# Reshaping a nanobody against a HEPN domain-containing protein

The target is a HEPN domain-containing protein from the TACK group: MRIDPSSEVNYRMKLCLKYLERAERFFLTKDYKECVEASQLAAENAAKAVIALRMLPSWSHDPSEELLKVAEELEGEKKEIAKKLARIAHELAPEHGIATYGKPEEGLTPWDIYDNESAYEALGKARKAVELAKRILEGEF

The starting nanobody, numbered sequentially along its chain: QVQLVESGGGLVQAGGSLRLSCAASGFTISDALNAWYRQAPGKEREWVAAIGGLTGSLKYADSVKGRFTISRDNAKNTVYLQMNSLKPEDTAVYYCYVFRDEPYWGQGTQVTVSA

Folding the sequences together gives this model.
């Protein structure tokens, strides 16, 4: 018997959309490290919204392994879409630490590391992650 | 082939209004981040307004809030900027900007607001 996951799913989607909104604003204002930071959190929470269909997401900033487990329980196109979302979340996960702490052993703050190109690449991945999560969640409630 | 075509610029007296249009072809804008930027002579290009396709959020720079309205007509694949209560400091070339996977810019349309 399935416990109703809808409150956790809805919370994670609300959270991911708020982070995407922030990433978009930061990009528009040329705040590039903040754009990357928010982009990573958007993708992380998009993945966690899908994980929440089957289990409570952990606190990890890389949800990809948990999402791959959930993907095996999905059918048809949703399985492949979830695998793609997991890949995106995994690709962005290292940015969480870098966007927060920089590379201190190299003397680089986050603002030394990110630029327009890296920001729009992260934003593009975050936008794709949110799109994929919406497609997986369609019809699940 | 992606194309963005701006229109609606021109000369207007202070206090007047203009409506800019940006018609997109080669892709669908409904899910895209759609924005307007402007560049006054001797200044850096600055963001003015945006609509997030996935988020649905409307965003405005403080200098235009309450006077400008961004909107989108998905059936016409077109983004609009309604500019009311125009001031001489709004004089600039206005650029359409669309981002889905990568950024696209229009050629720009001149808006001139006379005192």
């Amino acid at each position: 018997m399935r416990i109703d996951p809808s409150s956790e799913v809805n919370y994670r989607m609300k959270l991911c959309l708020k982070y995407l909104e922030r990433a978009e604003r930061f990009f528009l204002t040329k705040d590039y490290k903040e754009c990357v930071e928010a982009s990573q959190l958007a993708a992380e929470n998009a993945a966690k919204a899908v994980i929440a269909l089957r289990m409570l997401p952990s606190w990890s900033h890389d949800p990809s392994e948990e999402l791959l487990k959930v993907a095996e329980e999905l059918e048809g196109e949703k399985k492949e879409i979830a695998k793609k979302l997991a890949r995106i979340a995994h690709e962005l996960a290292p940015e969480h630490g870098i966007a927060t702490y920089g590379k201190p052993e190299e003397g680089l703050t986050p603002w030394d590391i990110y630029d327009n190109e890296s920001a729009y690449e992260a934003l593009g991945k975050a936008r794709k992650a949110v799109e994929l999560a919406k497609r997986i969640l369609e019809g699940e409630f | 082939q992606v194309q963005l075509v701006e229109s609606g610029g021109g000369l207007v007296q202070a206090g007047g209004s203009l409506r800019l249009s940006c018609a997109a072809s080669g892709f669908t804008i409904s899910d895209a981040l759609n924005a307007w930027y402007r560049q006054a002579p001797g200044k850096e290009r600055e963001w003015v307004a945006a609509i997030g396709g996935l988020t649905g959020s409307l965003k405005y720079a403080d200098s235009v809030k309450g006077r400008f309205t961004i909107s989108r007509d998905n059936a016409k694949n077109t983004v609009y900027l309604q500019m009311n209560s125009l001031k001489p400091e709004d004089t600039a070339v206005y650029y359409c900007y669309v981002f889905r996977d990568e950024p696209y810019w229009g050629q720009g349309t001149q808006v001139t607001v006379s005192a």

All structures and binding effects here are predictions from computer models, not measurements.

1. How does L54->I + T55->F in the nanobody change binding? Prediction: It erodes binding severely. In the starting design, these CDR2 residues both rest on target L20, while L54 also meets target R127 and T55 hydrogen-bonds to target E24. The variant has no reliable bound pose. Trading a hydroxyl for a bulky ring could be responsible, as could isoleucine's different branching. The starting design remains the incumbent.

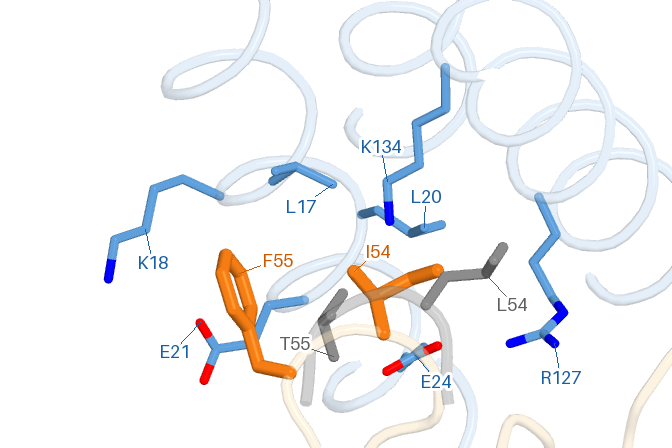
L54->I + T55->F near target L20, E24 and R127, with old side chains gray, new ones orange and target residues blue. Throughout, dashed lines are the polar contacts of just the one model drawn; the description keeps to bonds found in a majority of the models.

2. What would you expect S57->E + Y97->N to do? Prediction: Probably weaken binding greatly, so neither is kept. Binder S57 lies against target E21, and Y97, in CDR3, against target F27. The variant cannot be placed confidently. Glutamate may repel E21, and asparagine gives up an aromatic contact, but the effects cannot be separated.

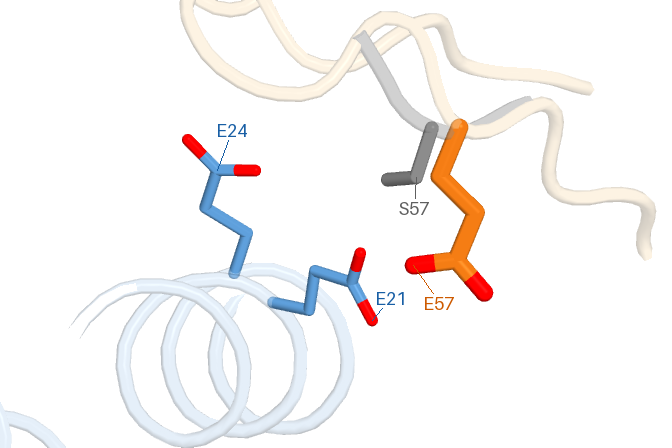
S57->E beside target E21 and E24.

3. Does L54->E strengthen, weaken or preserve binding? Prediction: Weakens it sharply, by this estimate, and the incumbent stays. The binder's leucine nestles against target L20 and R127, whereas glutamate yields no convincing complex. Despite the target's nearby R127 and K134, this spot seems to prefer a nonpolar side chain to a negative charge.

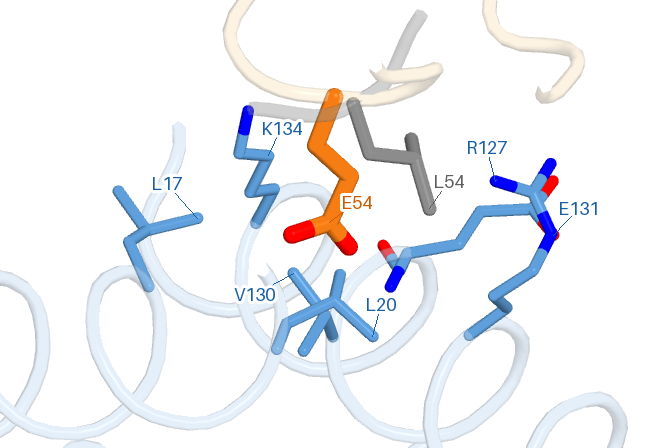
L54->E overlaid on the incumbent's pose, near target L20, R127 and K134.

4. What does Y97->W do to binding? Prediction: It boosts binding, and the variant becomes the incumbent. Both rings lean on target F27, while binder W47 loses its contact with target R25. Tryptophan offers a broader nonpolar face, but the contacts alone do not explain the gain.

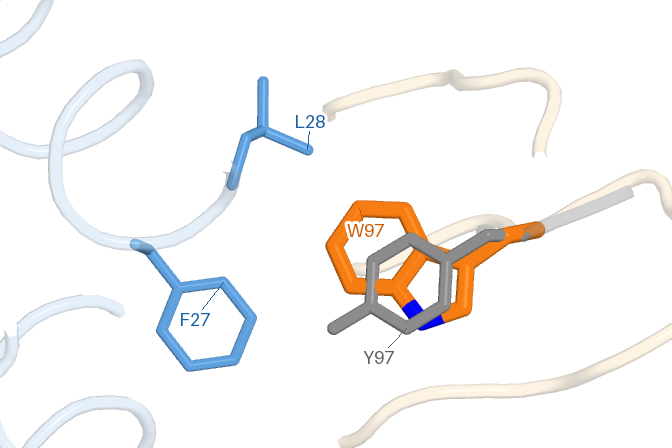
Y97->W beside target F27 and L28.

5. What effect, if any, should L33->I + T55->N have? Prediction: Probably much weaker binding, so the pair is dropped. Binder L33, in CDR1, touches target E24, and T55 hydrogen-bonds to the same glutamate. No dependable pose emerges afterward, suggesting that one or both substitutions upset the fit around E24.

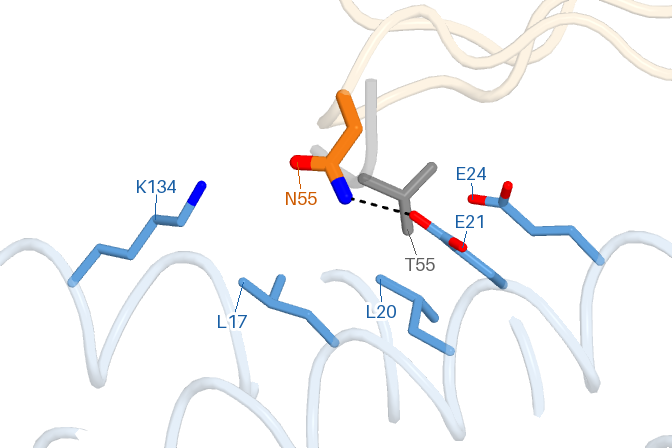
T55->N near target L20, E21 and E24.

6. Is binding stronger, weaker or unchanged with G53->S + L54->F? Prediction: Stronger, by this estimate, and both join the incumbent. Binder G53 has no steady partner, but serine hydrogen-bonds to target E24 and R127. Phenylalanine keeps leucine's contacts with target L20 and R127 and spreads onto V130, E131 and K134, although the backbone hydrogen bond to K134 goes. Binder T55 shifts its packing from target L20 and E21 to L17. Either the new hydrogen bonds or the wider coverage could drive the gain.

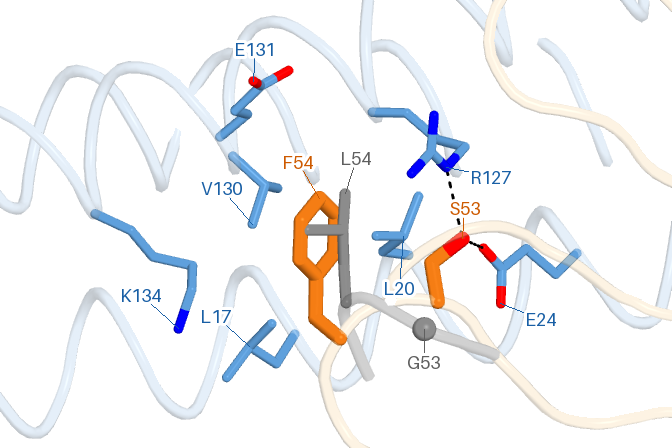
G53->S + L54->F among target L20, E24, R127, V130, E131 and K134.

7. How does F99->H alter binding? Prediction: It erodes binding, so F99 stays. This CDR3 phenylalanine lies across target Y120, L123, G124 and R127. Histidine holds on to Y120 and L123 and hydrogen-bonds to R127, but covers less of the helix, and binder D31 loses its backbone hydrogen bond to R127. The new polar contacts apparently fail to repay those losses.

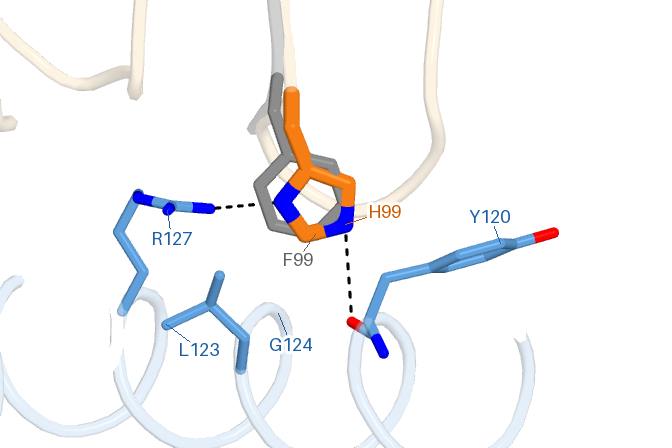
F99->H against target Y120, L123, G124 and R127.

8. What would you expect from F54->M? Prediction: Probably no real change, and the incumbent keeps F54. Methionine retains target L20, R127 and V130, lets go of E131 and K134, and picks up L17. A flexible nonpolar chain seems to serve this patch about as well as a ring.

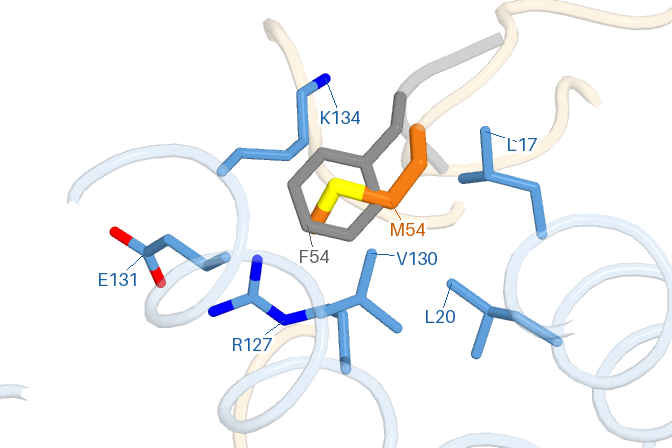
F54->M among target L17, L20, R127 and V130.

9. Would A35->L strengthen, weaken or preserve binding? Prediction: Weakens it greatly, by this estimate, so alanine stays. Binder A35, in CDR1, only grazes target L28. With leucine there is no trustworthy pose, perhaps because the site has no room for a larger side chain.

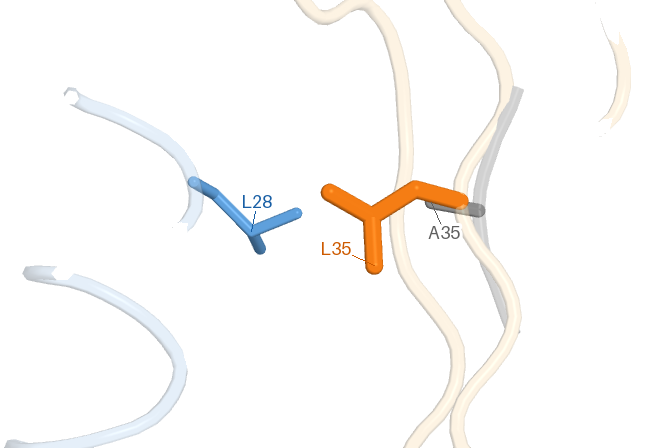
A35->L overlaid on the incumbent's pose, beside target L28.

10. How does binding respond to S53->K? Prediction: It falls steeply, and the incumbent holds. Binder S53 links target E24 and R127 through hydrogen bonds, while the lysine variant finds no settled placement. Lysine could in principle pair with E24, but it is probably too long here and may be repelled by R127.

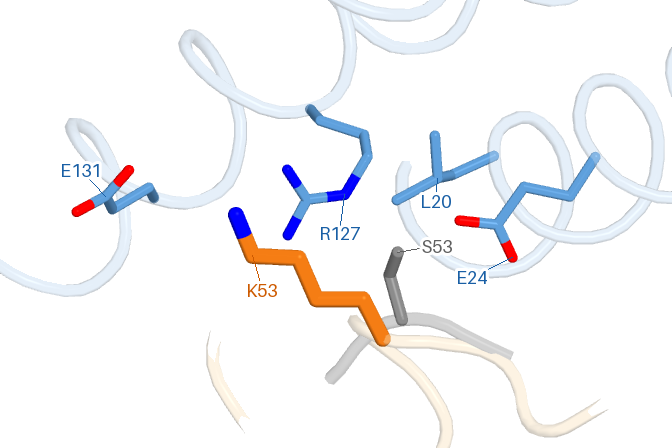
S53->K overlaid on the incumbent's pose, near target E24 and R127.

11. What is G52->S + P103->Q likely to do to binding? Prediction: Probably strengthen it, and both are carried forward. Binder G52 brushes target E24, and serine adds only a light touch on E21. In CDR3, glutamine keeps proline's contact with target Y120 and adds a backbone hydrogen bond to it. Binder F54 now reaches target L17, and binder D101 gains a salt bridge with target K128, though it also nears the like-charged E131. Removing proline may let CDR3 settle better, but neither substitution is tested alone.

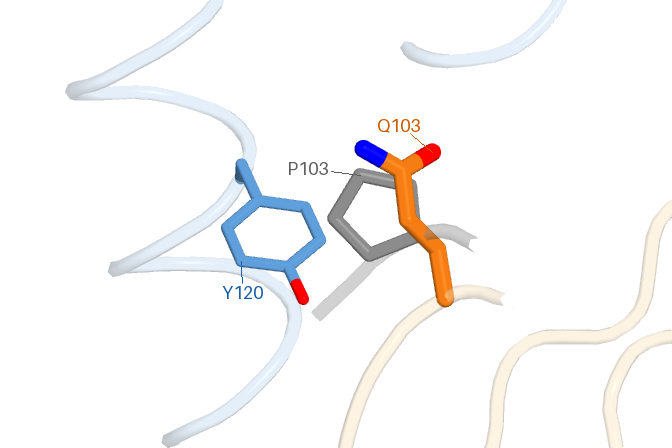
P103->Q beside target Y120.

12. Does the reversal W97->Y raise, lower or preserve affinity? Prediction: Preserves it, by this estimate, and W97 stays. Tryptophan here presses on target F27 and L28, whereas tyrosine only skims F27. Binder L33 picks up L28, which may compensate. Tryptophan's earlier advantage seems to depend on the surrounding sequence.

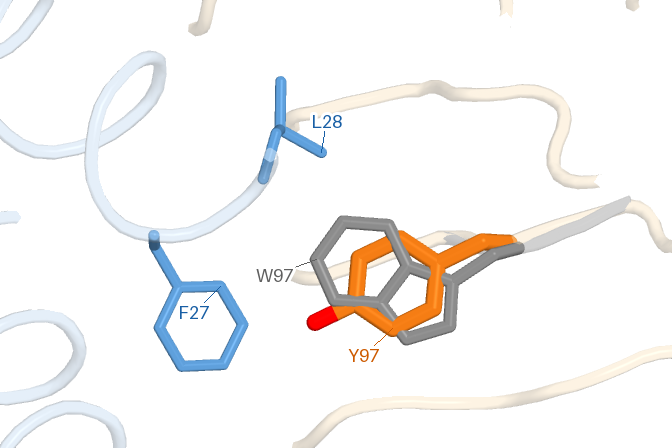
W97->Y beside target F27 and L28.

13. How does W97->Y + F99->L affect binding? Prediction: It leaves binding about as is, and the incumbent is unchanged. Tyrosine again makes only glancing contact with target F27. Leucine loses target G124 but keeps Y120, L123 and R127, suggesting that binder position 99 needs nonpolar bulk more than an aromatic ring.

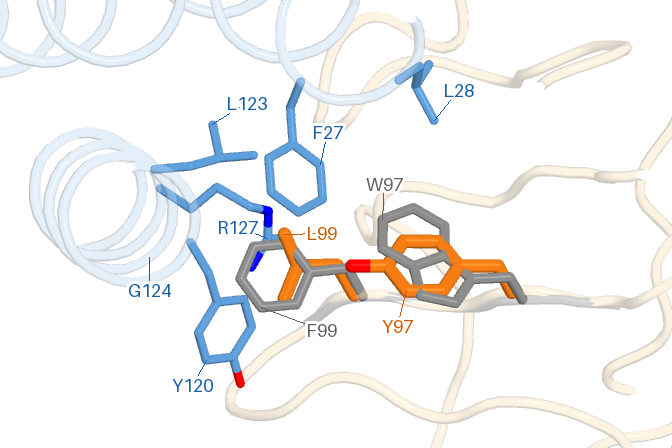
W97->Y + F99->L near target F27, L28, Y120, L123 and R127.

14. What should we expect of L58->P + Q103->E? Prediction: Probably far weaker binding, so neither is adopted. Binder position 58 has no lasting target contact before or after, and glutamate keeps glutamine's packing and backbone hydrogen bond with target Y120. Binder T55 slips off target L17, but the contacts hardly explain so large a drop. Proline may strain the CDR2 backbone.

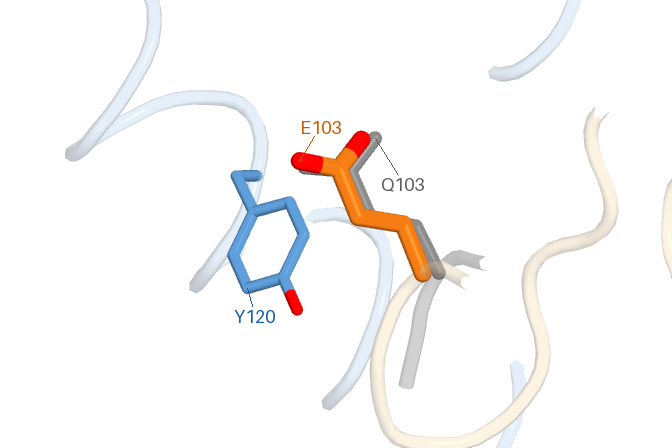
Q103->E beside target Y120.

15. Does F99->L + Q103->E strengthen, weaken or preserve binding? Prediction: Preserves it, by this estimate, leaving the incumbent in place. Leucine again gives up only target G124, and glutamate engages target Y120 as glutamine does. Since Q103->E is tolerated here, L58->P is the likelier cause of the previous variant's decline.

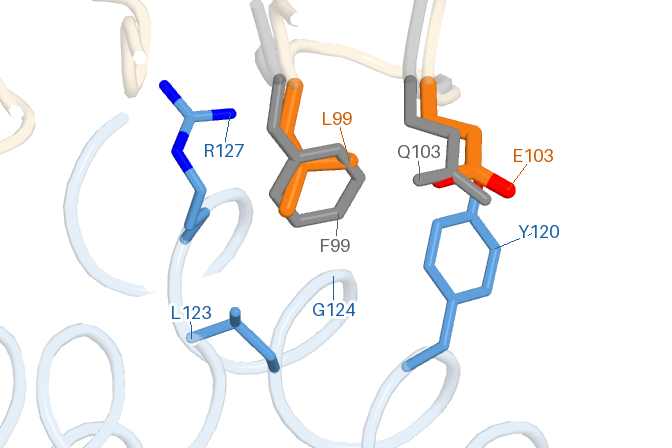
F99->L + Q103->E along target Y120, L123, G124 and R127.

16. How does S52->L + F54->K change binding? Prediction: It erodes binding heavily, and both are discarded. Binder S52 sits lightly against target E21 and E24, while F54 covers the patch around target L17, L20 and V130. The variant has no credible bound arrangement. Leucine may crowd the loop, and lysine would bring positive charge to a nonpolar patch flanked by target R127 and K134.

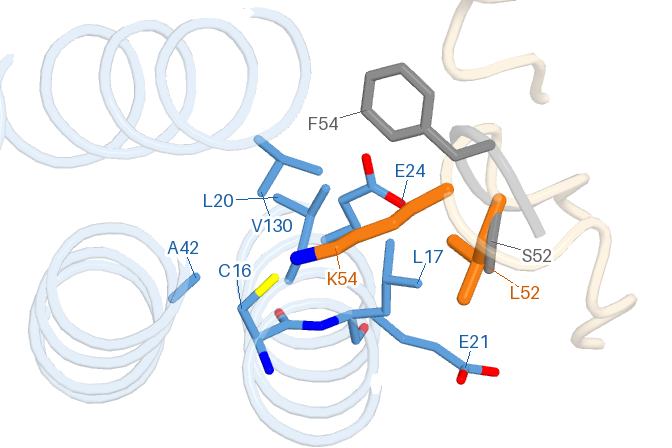
S52->L + F54->K overlaid on the incumbent's pose, near target L17, L20, E21, E24 and V130.

The best design is variant 11, which carries G52->S + G53->S + L54->F + Y97->W + P103->Q and is predicted to bind far better than the start: QVQLVESGGGLVQAGGSLRLSCAASGFTISDALNAWYRQAPGKEREWVAAISSFTGSLKYADSVKGRFTISRDNAKNTVYLQMNSLKPEDTAVYYCWVFRDEQYWGQGTQVTVSA

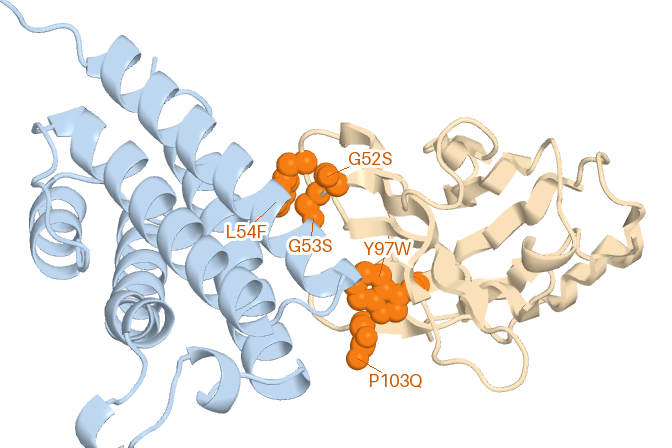
The final complex, with the target pale blue, the binder pale orange and side chains that differ from the start as orange spheres.

What does this target want from a binder? The predictions favor nonpolar side chains laid against its helices. Binder position 54 suits phenylalanine or methionine over target L17, L20, R127 and V130. Position 99 suits phenylalanine or leucine on target Y120, L123 and R127. Position 97 suits an aromatic ring by target F27, with tyrosine matching tryptophan in the final design, while binder framework residues Y37 and W47 cover target L28.

The favored polar contacts come from a small serine at binder position 53, bridging target E24 and R127, and from glutamine or glutamate at 103, with a backbone hydrogen bond to target Y120.

The predictions argue against glutamate at binder position 54, lysine at 53, leucine at 35 and histidine at 99. Replacing T55, or introducing I33, L52, I54, K54, E57, P58 or N97 into the binder, also looks risky, though that evidence comes only from paired substitutions.